Variants of a minibinder against dihydroneopterin triphosphate pyrophosphatase

The target is bacterial dihydroneopterin triphosphate pyrophosphatase.

Target sequence: MFTLGAFAIIWDAERRVLLCHRRDFDAWNLPGGGVESGELPTEAAIREVREETGLEAVIERLVGVYGKTDNHNELVFAFTCRVIGGELHTTEESSACEYFDLAHLPPTTLPKHVERIHDALEPPAQIPVFRRQTAPSLRPPASTLR

Starting binder sequence: NEILEALAAEIEQLKIDIKNIKKHIAWLINLIAELKRKKAEGKDVEDYQTQITVLQQVLVAFRLWLAMLKQNLADVKQEYAEEEALAAQ

Structure prediction before any mutation:
Amino acid sequence: MFTLGAFAIIWDAERRVLLCHRRDFDAWNLPGGGVESGELPTEAAIREVREETGLEAVIERLVGVYGKTDNHNELVFAFTCRVIGGELHTTEESSACEYFDLAHLPPTTLPKHVERIHDALEPPAQIPVFRRQTAPSLRPPASTLR
Amino acid sequence: NEILEALAAEIEQLKIDIKNIKKHIAWLINLIAELKRKKAEGKDVEDYQTQITVLQQVLVAFRLWLAMLKQNLADVKQEYAEEEALAAQ
């Protein structure tokens, strides 16, 4: 089954990146999640930012498109976004949302999300359109990653 | 033959995935066309242009992913044929 994910990379005026701390385990990740039925990846990124952080944002650009290494095929889109309103607050899904200096990201930041953040630092002319974070092929079965 | 059954299931899943991404591509093409029409009305032109640009990049990504799925399907079909021939010996 093919699923879509969308994540937002948001900078503050001091060039710090917005991360959310998960409630279910000790990890920091970019705001984002699954693309719903009847929804584009761009719309999902904006919705997830609102739901997880309270911020209103618009899409600036596509940073990259990423594959995952599990048997459950997932295509993930990462966008830079610009805040246009709202106020940052905690939610049912996130115990904290904070801006972090790139030199001091929490050590529990999901490694794939760190990679996406670094991709966003590349000049716009070098936008990664396609990057595979691959599992082994079908024989033996690929491992599942979340 | 368990190997043939697994390959057949993968072929069917790849066909489903290809059908789904083709639907997204068609949806994106129609949405981009609608945004171009709204841009032509002259209001919020820069906002519509930004949306069009990003969605065109998403569309390129979907077309590349579709090409990869089609190649995977061809590869699995070939693997099925080879295994089928071995089972017939």

All structures and outcomes here are computed predictions, not measurements.

1. What does I21M/L64M do to the starting binder? The result is superior by the score, and both mutations carry forward. On the binder's first helix, M21 lies against target F2, as isoleucine did. On the second, M64 reaches target F130, where leucine had no steady contact, and binder V54 gains target R61. Flexible methionines may suit the aromatic rings, but neither mutation can be credited alone.

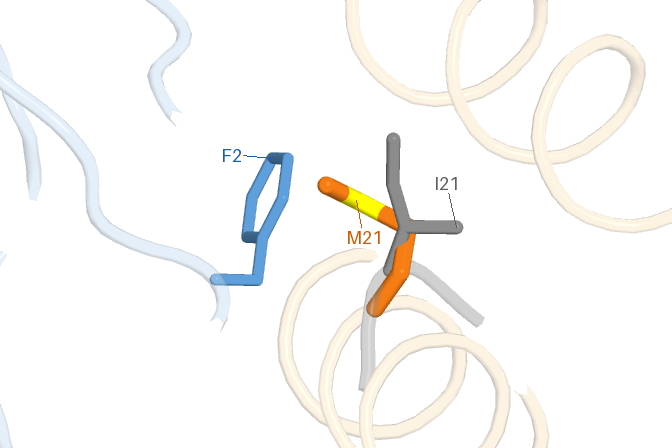
I21M beside target F2, with the old side chain in gray, the new one in orange and the target in blue. Each close-up shows one of several predicted models, with close polar atoms joined by dashes; the text counts only contacts that most of the models share.

2. How does V60R fare? It is far inferior by the score and is dropped. Binder V60 has no steady target partner, yet with arginine the complex cannot be modelled confidently. The contacts do not explain the loss.

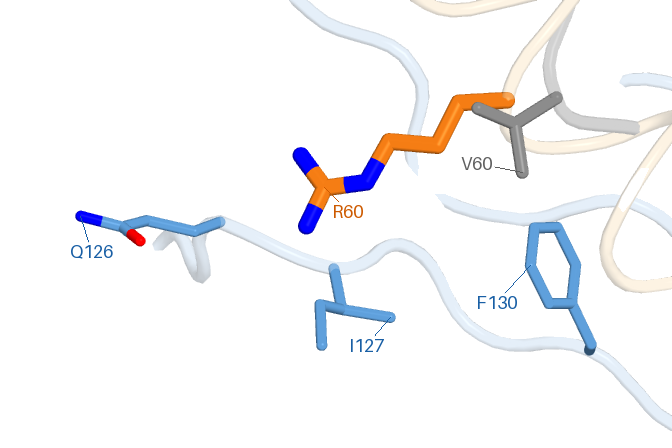
V60R with target Q126, I127 and F130.

3. Does Q13V make a difference? By the score it is about level with the best design so far, so Q13 stays. Glutamine and valine both just graze target M1, which suggests that little depends on this side chain.

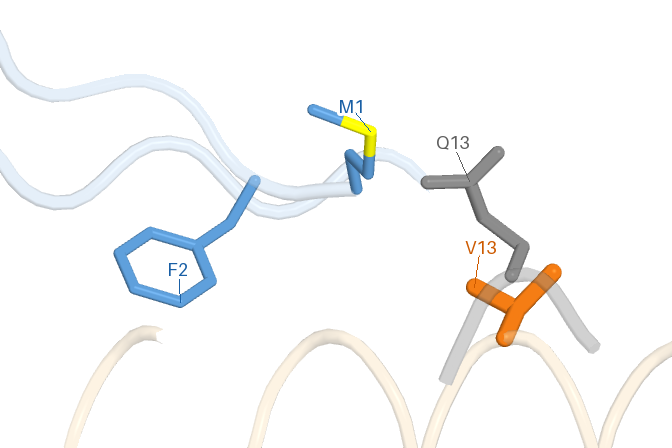
Q13V with target M1 and F2.

4. What follows from V58M? This variant is inferior by the score and is set aside. On the second helix, V58 rests against target F77 and F79, whereas the methionine variant has no reliable placement. A longer side chain may not fit against those rings.

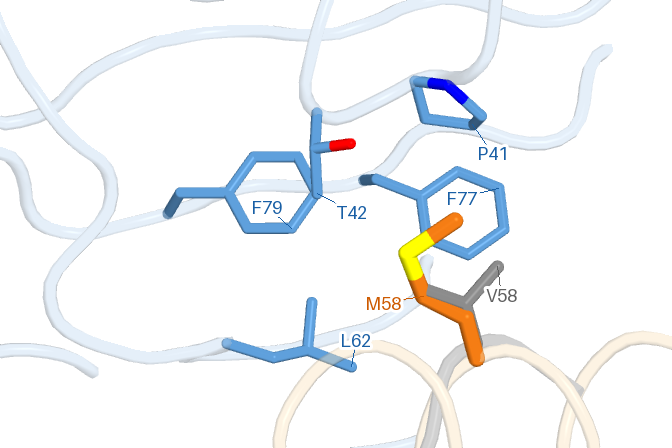
V58M among target residues including L62, F77 and F79.

5. What happens with M21S/V60D? By the score the pair is far inferior, and neither is kept. Binder M21 had touched target F2 while V60 had no regular partner, and the new arrangement is too uncertain to read. Lost nonpolar contact could be responsible, as could charge at position 60, which would agree with V60R.

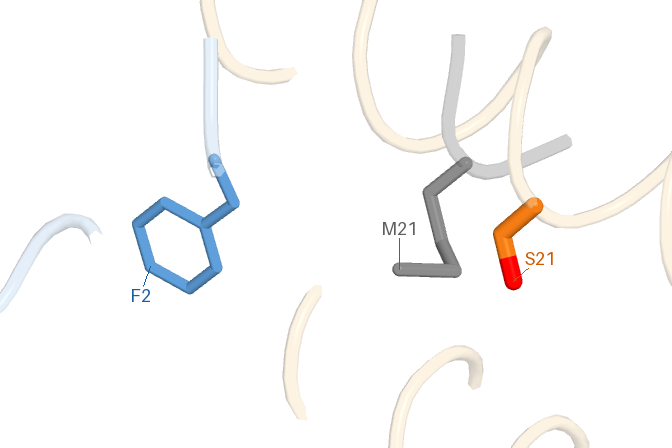
M21S beside target F2.

6. Where does L28T rank? It is far superior by the score and joins the best design so far. Leucine on the first helix pressed against target L40, which threonine only brushes, and binder H24 gains contact with target L4. Perhaps the smaller residue lets the helix settle more comfortably.

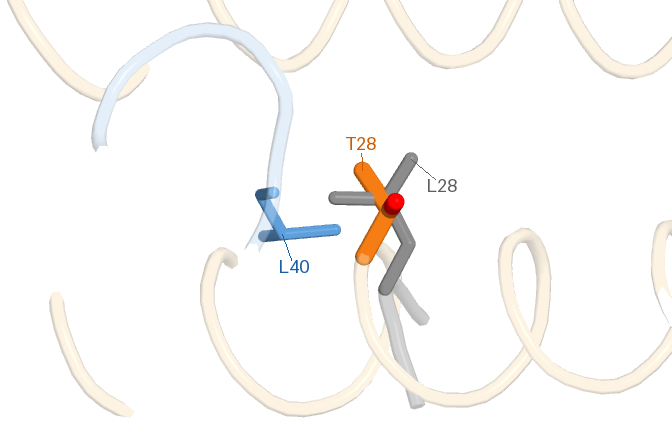
L28T beside target L40.

7. What is the effect of L55R/A61G? The combination is far inferior by the score and is discarded. Like leucine, R55 skims target L40 and T42, adding a light touch on E43. Binder A61 sat against target V65, F77 and F130, but glycine only grazes V65 and L75. Binder V54 loses target R61, while binder W65 gains target G67. Glycine removes a methyl group and tends to destabilize helices, though the arginine may also be costly.

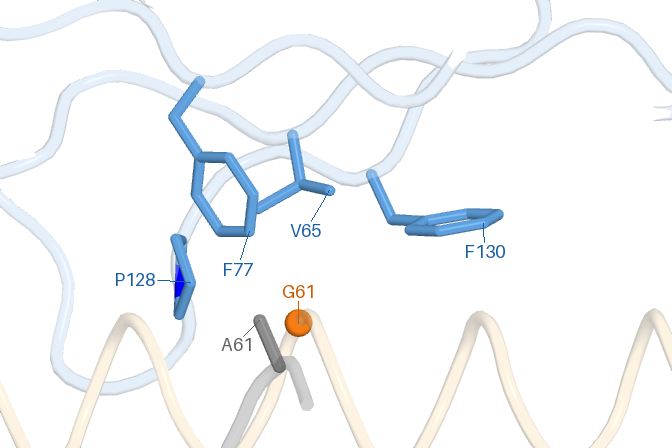
A61G with target V65, F77, P128 and F130.

8. How does V58Y compare? It is far inferior by the score, so valine stays. No trustworthy complex emerges to show what replaces valine's contacts with target F77 and F79. Together with V58M, this suggests a space too tight for large side chains.

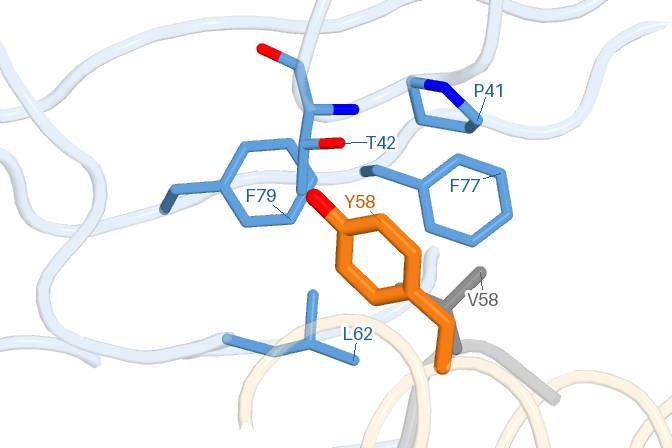
V58Y among target residues including P41, F77 and F79.

9. What does H24R change? The score is essentially unchanged, and H24 remains. Arginine keeps histidine's contact with target L4 and adds a hydrogen bond to the backbone of target E39, while binder W65 gains target G67. The cost of ordering and desolvating a long, charged side chain may offset the bond.

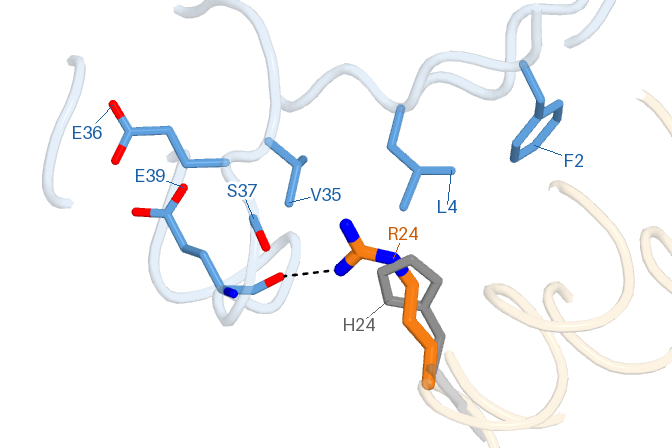
H24R with target residues including L4, E36 and E39.

10. What comes of W27K? The lysine variant is superior by the score and is carried forward. Tryptophan lay against target G38. Lysine keeps that contact, hydrogen-bonds to the G38 backbone, reaches target L40 and forms a salt bridge with target E43, although binder L31 loosens from L40. A flexible, positive side chain seems to suit this loop and the acidic helix residue beside it.

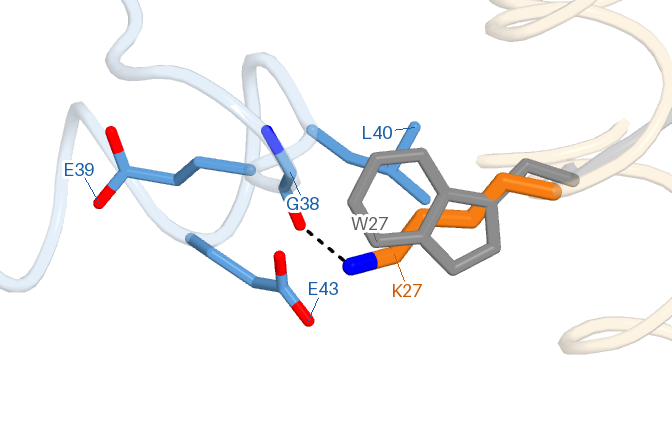
W27K with target G38, E39, L40 and E43.

11. How does the design respond to V54M? It becomes far inferior by the score, and V54 is retained. Valine touches target I59, R61 and F79, and methionine trades R61 for T42. Along the same helix, binder Q57, V58 and A61 lose target L62, F79 and F130, respectively. The extra length probably pushes the helix off the target's strands.

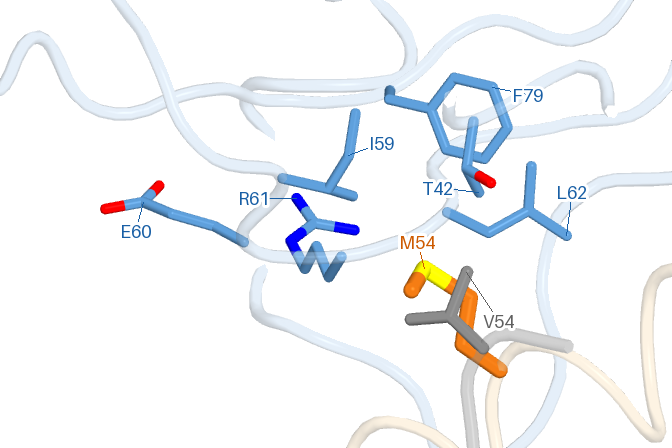
V54M among target residues including T42, I59, R61 and F79.

12. What about L55Y? By the score it is far inferior and is not kept. Leucine only skims target L40 and T42, whereas tyrosine leans on both and hydrogen-bonds to T42. However, binder K27 loses its salt bridge, binder V54 loses target R61, and binder Q13 exchanges packing against target M1 for a backbone hydrogen bond. The ring may make its contacts by displacing others.

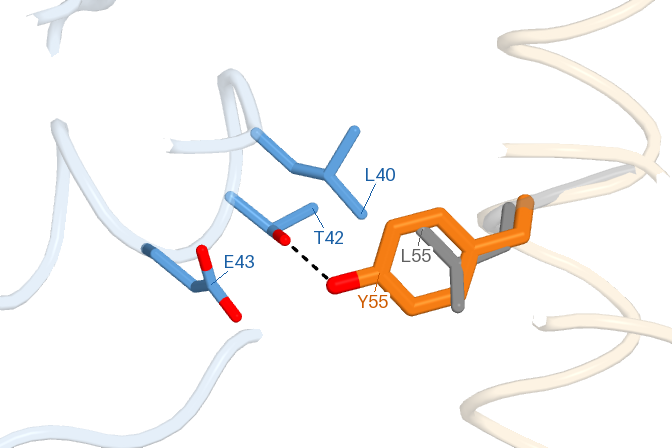
L55Y with target L40, T42 and E43.

13. Does L31Y alter the ranking? It roughly ties by the score and is left out. Leucine lightly touches target L40 and E43. With tyrosine, binder positions 31 and 55 both meet L40 more fully, but binder K27 loses its salt bridge to E43. These changes may cancel.

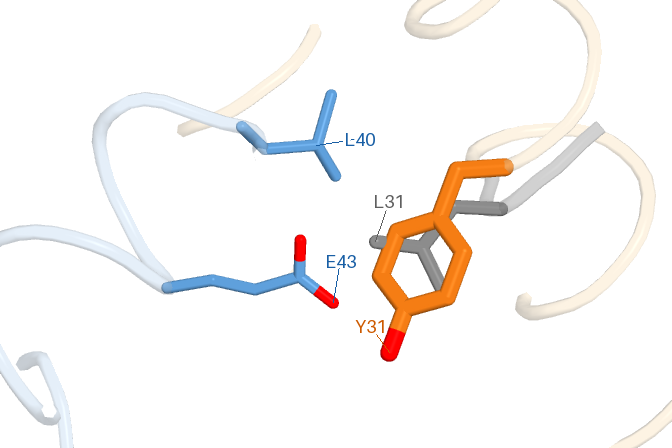
L31Y with target L40 and E43.

14. How does Q13E turn out? The two designs are comparable by the score, so glutamine stays. Glutamate replaces packing against target M1 with a hydrogen bond to its backbone. As with Q13V, this position facing the target's chain end appears tolerant.

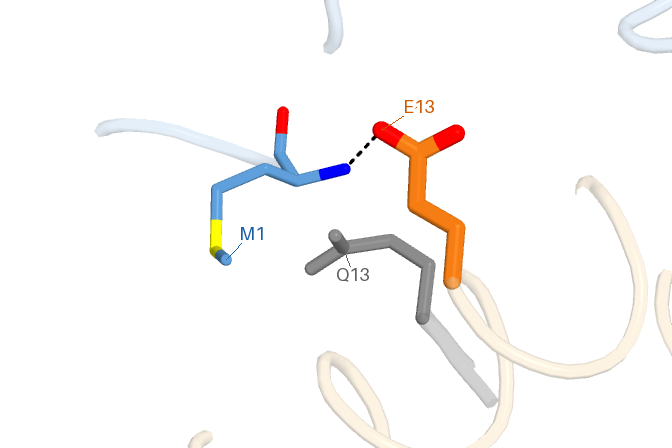
Q13E beside target M1.

15. What does L31D/D47F do? The pair is superior by the score, and both mutations are kept. Binder F47 reaches target V58, where aspartate had no steady partner. Binder D31 meets target L40 more closely than leucine did, but brings its negative charge near target E43. Binder Q51 gains a hydrogen bond to the backbone of target I59, and binder L55 settles against L40. Binder K27 gains target E39 but loses its hydrogen bond to G38. The new nonpolar contact may outweigh the repulsion, though neither mutation is tested alone.

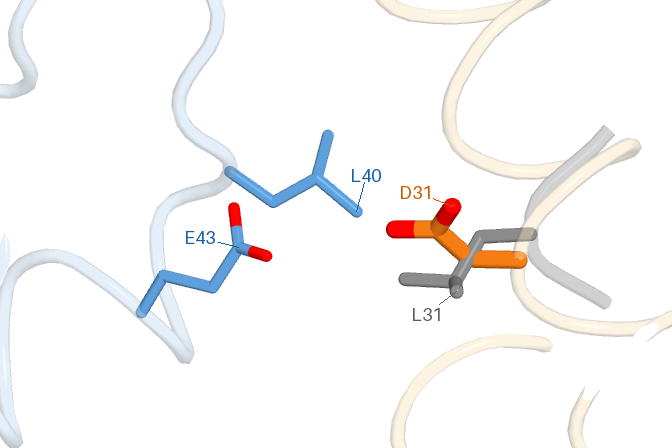
L31D with target L40 and E43.

16. Where does W65I leave the design? It stands about even by the score, and the mutation is not adopted. Isoleucine keeps tryptophan's contacts with target F2 and L75 and adds F77. Binder F62 gains target L40 as binder L55 loses it, and binder A61 loses target V65. The large ring appears dispensable.

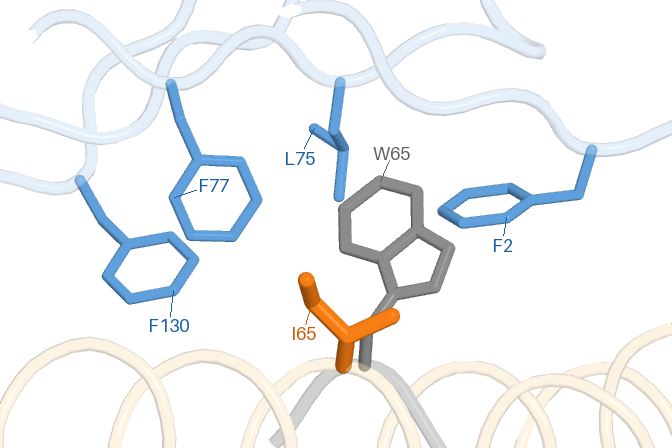
W65I with target F2, L75, F77 and F130.

17. And what of W65A? Alanine is superior by the score and enters the best design so far. It makes only faint contact with target F2 and L75, where tryptophan lay against both, while binder D17 gains target M1. Removing bulk may ease the fit around the start of the target chain, though the contacts explain little of the gain.

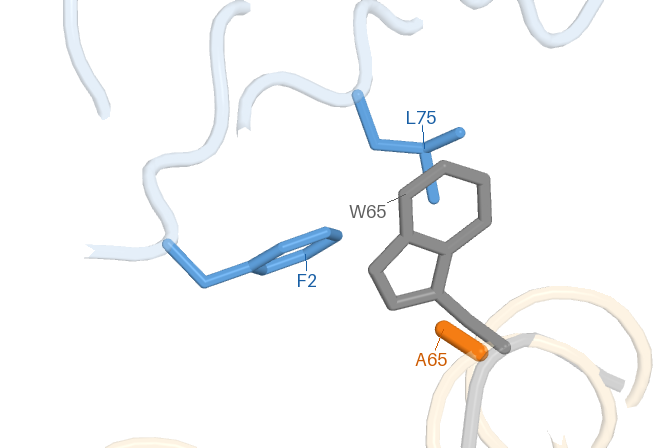
W65A with target F2 and L75.

18. What results from H24K/D31T? The score hardly moves, and neither mutation is kept. Lysine retains histidine's contact with target L4 and hydrogen-bonds to the backbones of target E36 and E39. Threonine removes the like charge near target E43 and touches target L40, which binder L55 loses. As with H24R, added hydrogen bonds bring no clear gain in predicted binding.

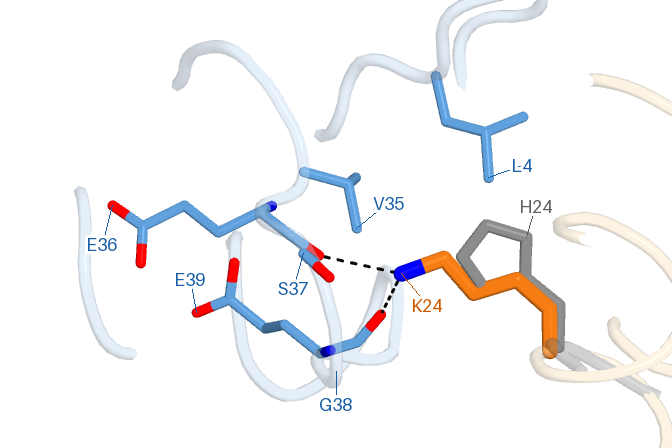
H24K with target residues including L4, E36 and E39.

The best design overall comes from trial 17 and carries I21M/W27K/L28T/L31D/D47F/L64M/W65A. It is far superior to the start by the score, and its interface is predicted with confidence.

Final binder sequence: NEILEALAAEIEQLKIDIKNMKKHIAKTINDIAELKRKKAEGKDVEFYQTQITVLQQVLVAFRMALAMLKQNLADVKQEYAEEEALAAQ

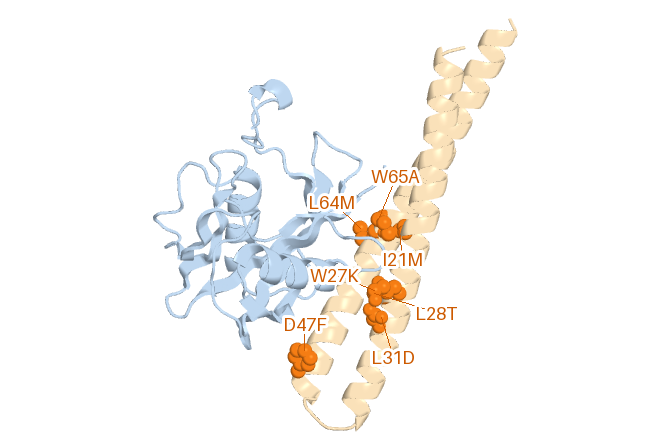
The final complex, with the target in pale blue, the binder in pale orange and side chains that differ from the start as orange spheres.

The predictions favor a largely nonpolar second helix fitted closely to the target's strands. Compact binder residues V54, V58 and A61 cover target I59, V65, F77 and F79, with binder F62 alongside on target L4, P41 and F77. Farther out, binder F47 and M64, each introduced with another mutation, reach target V58 and F130. On the first helix, D17 and M21 meet target F2, and lysine is preferred to tryptophan at position 27, near target G38 and E43. Smaller residues are favored at two binder positions, threonine at 28 and alanine at 65, while positions 13, 24 and 31 tolerate several side chains.

The predictions disfavor larger side chains at binder positions 54, 55 and 58, and arginine at 60. Aspartate at 60, serine at 21 and glycine at 61 are also suspect, although each appears only in a pair. Overall, they favor preserving the fit of the helices over adding bulk or hydrogen bonds.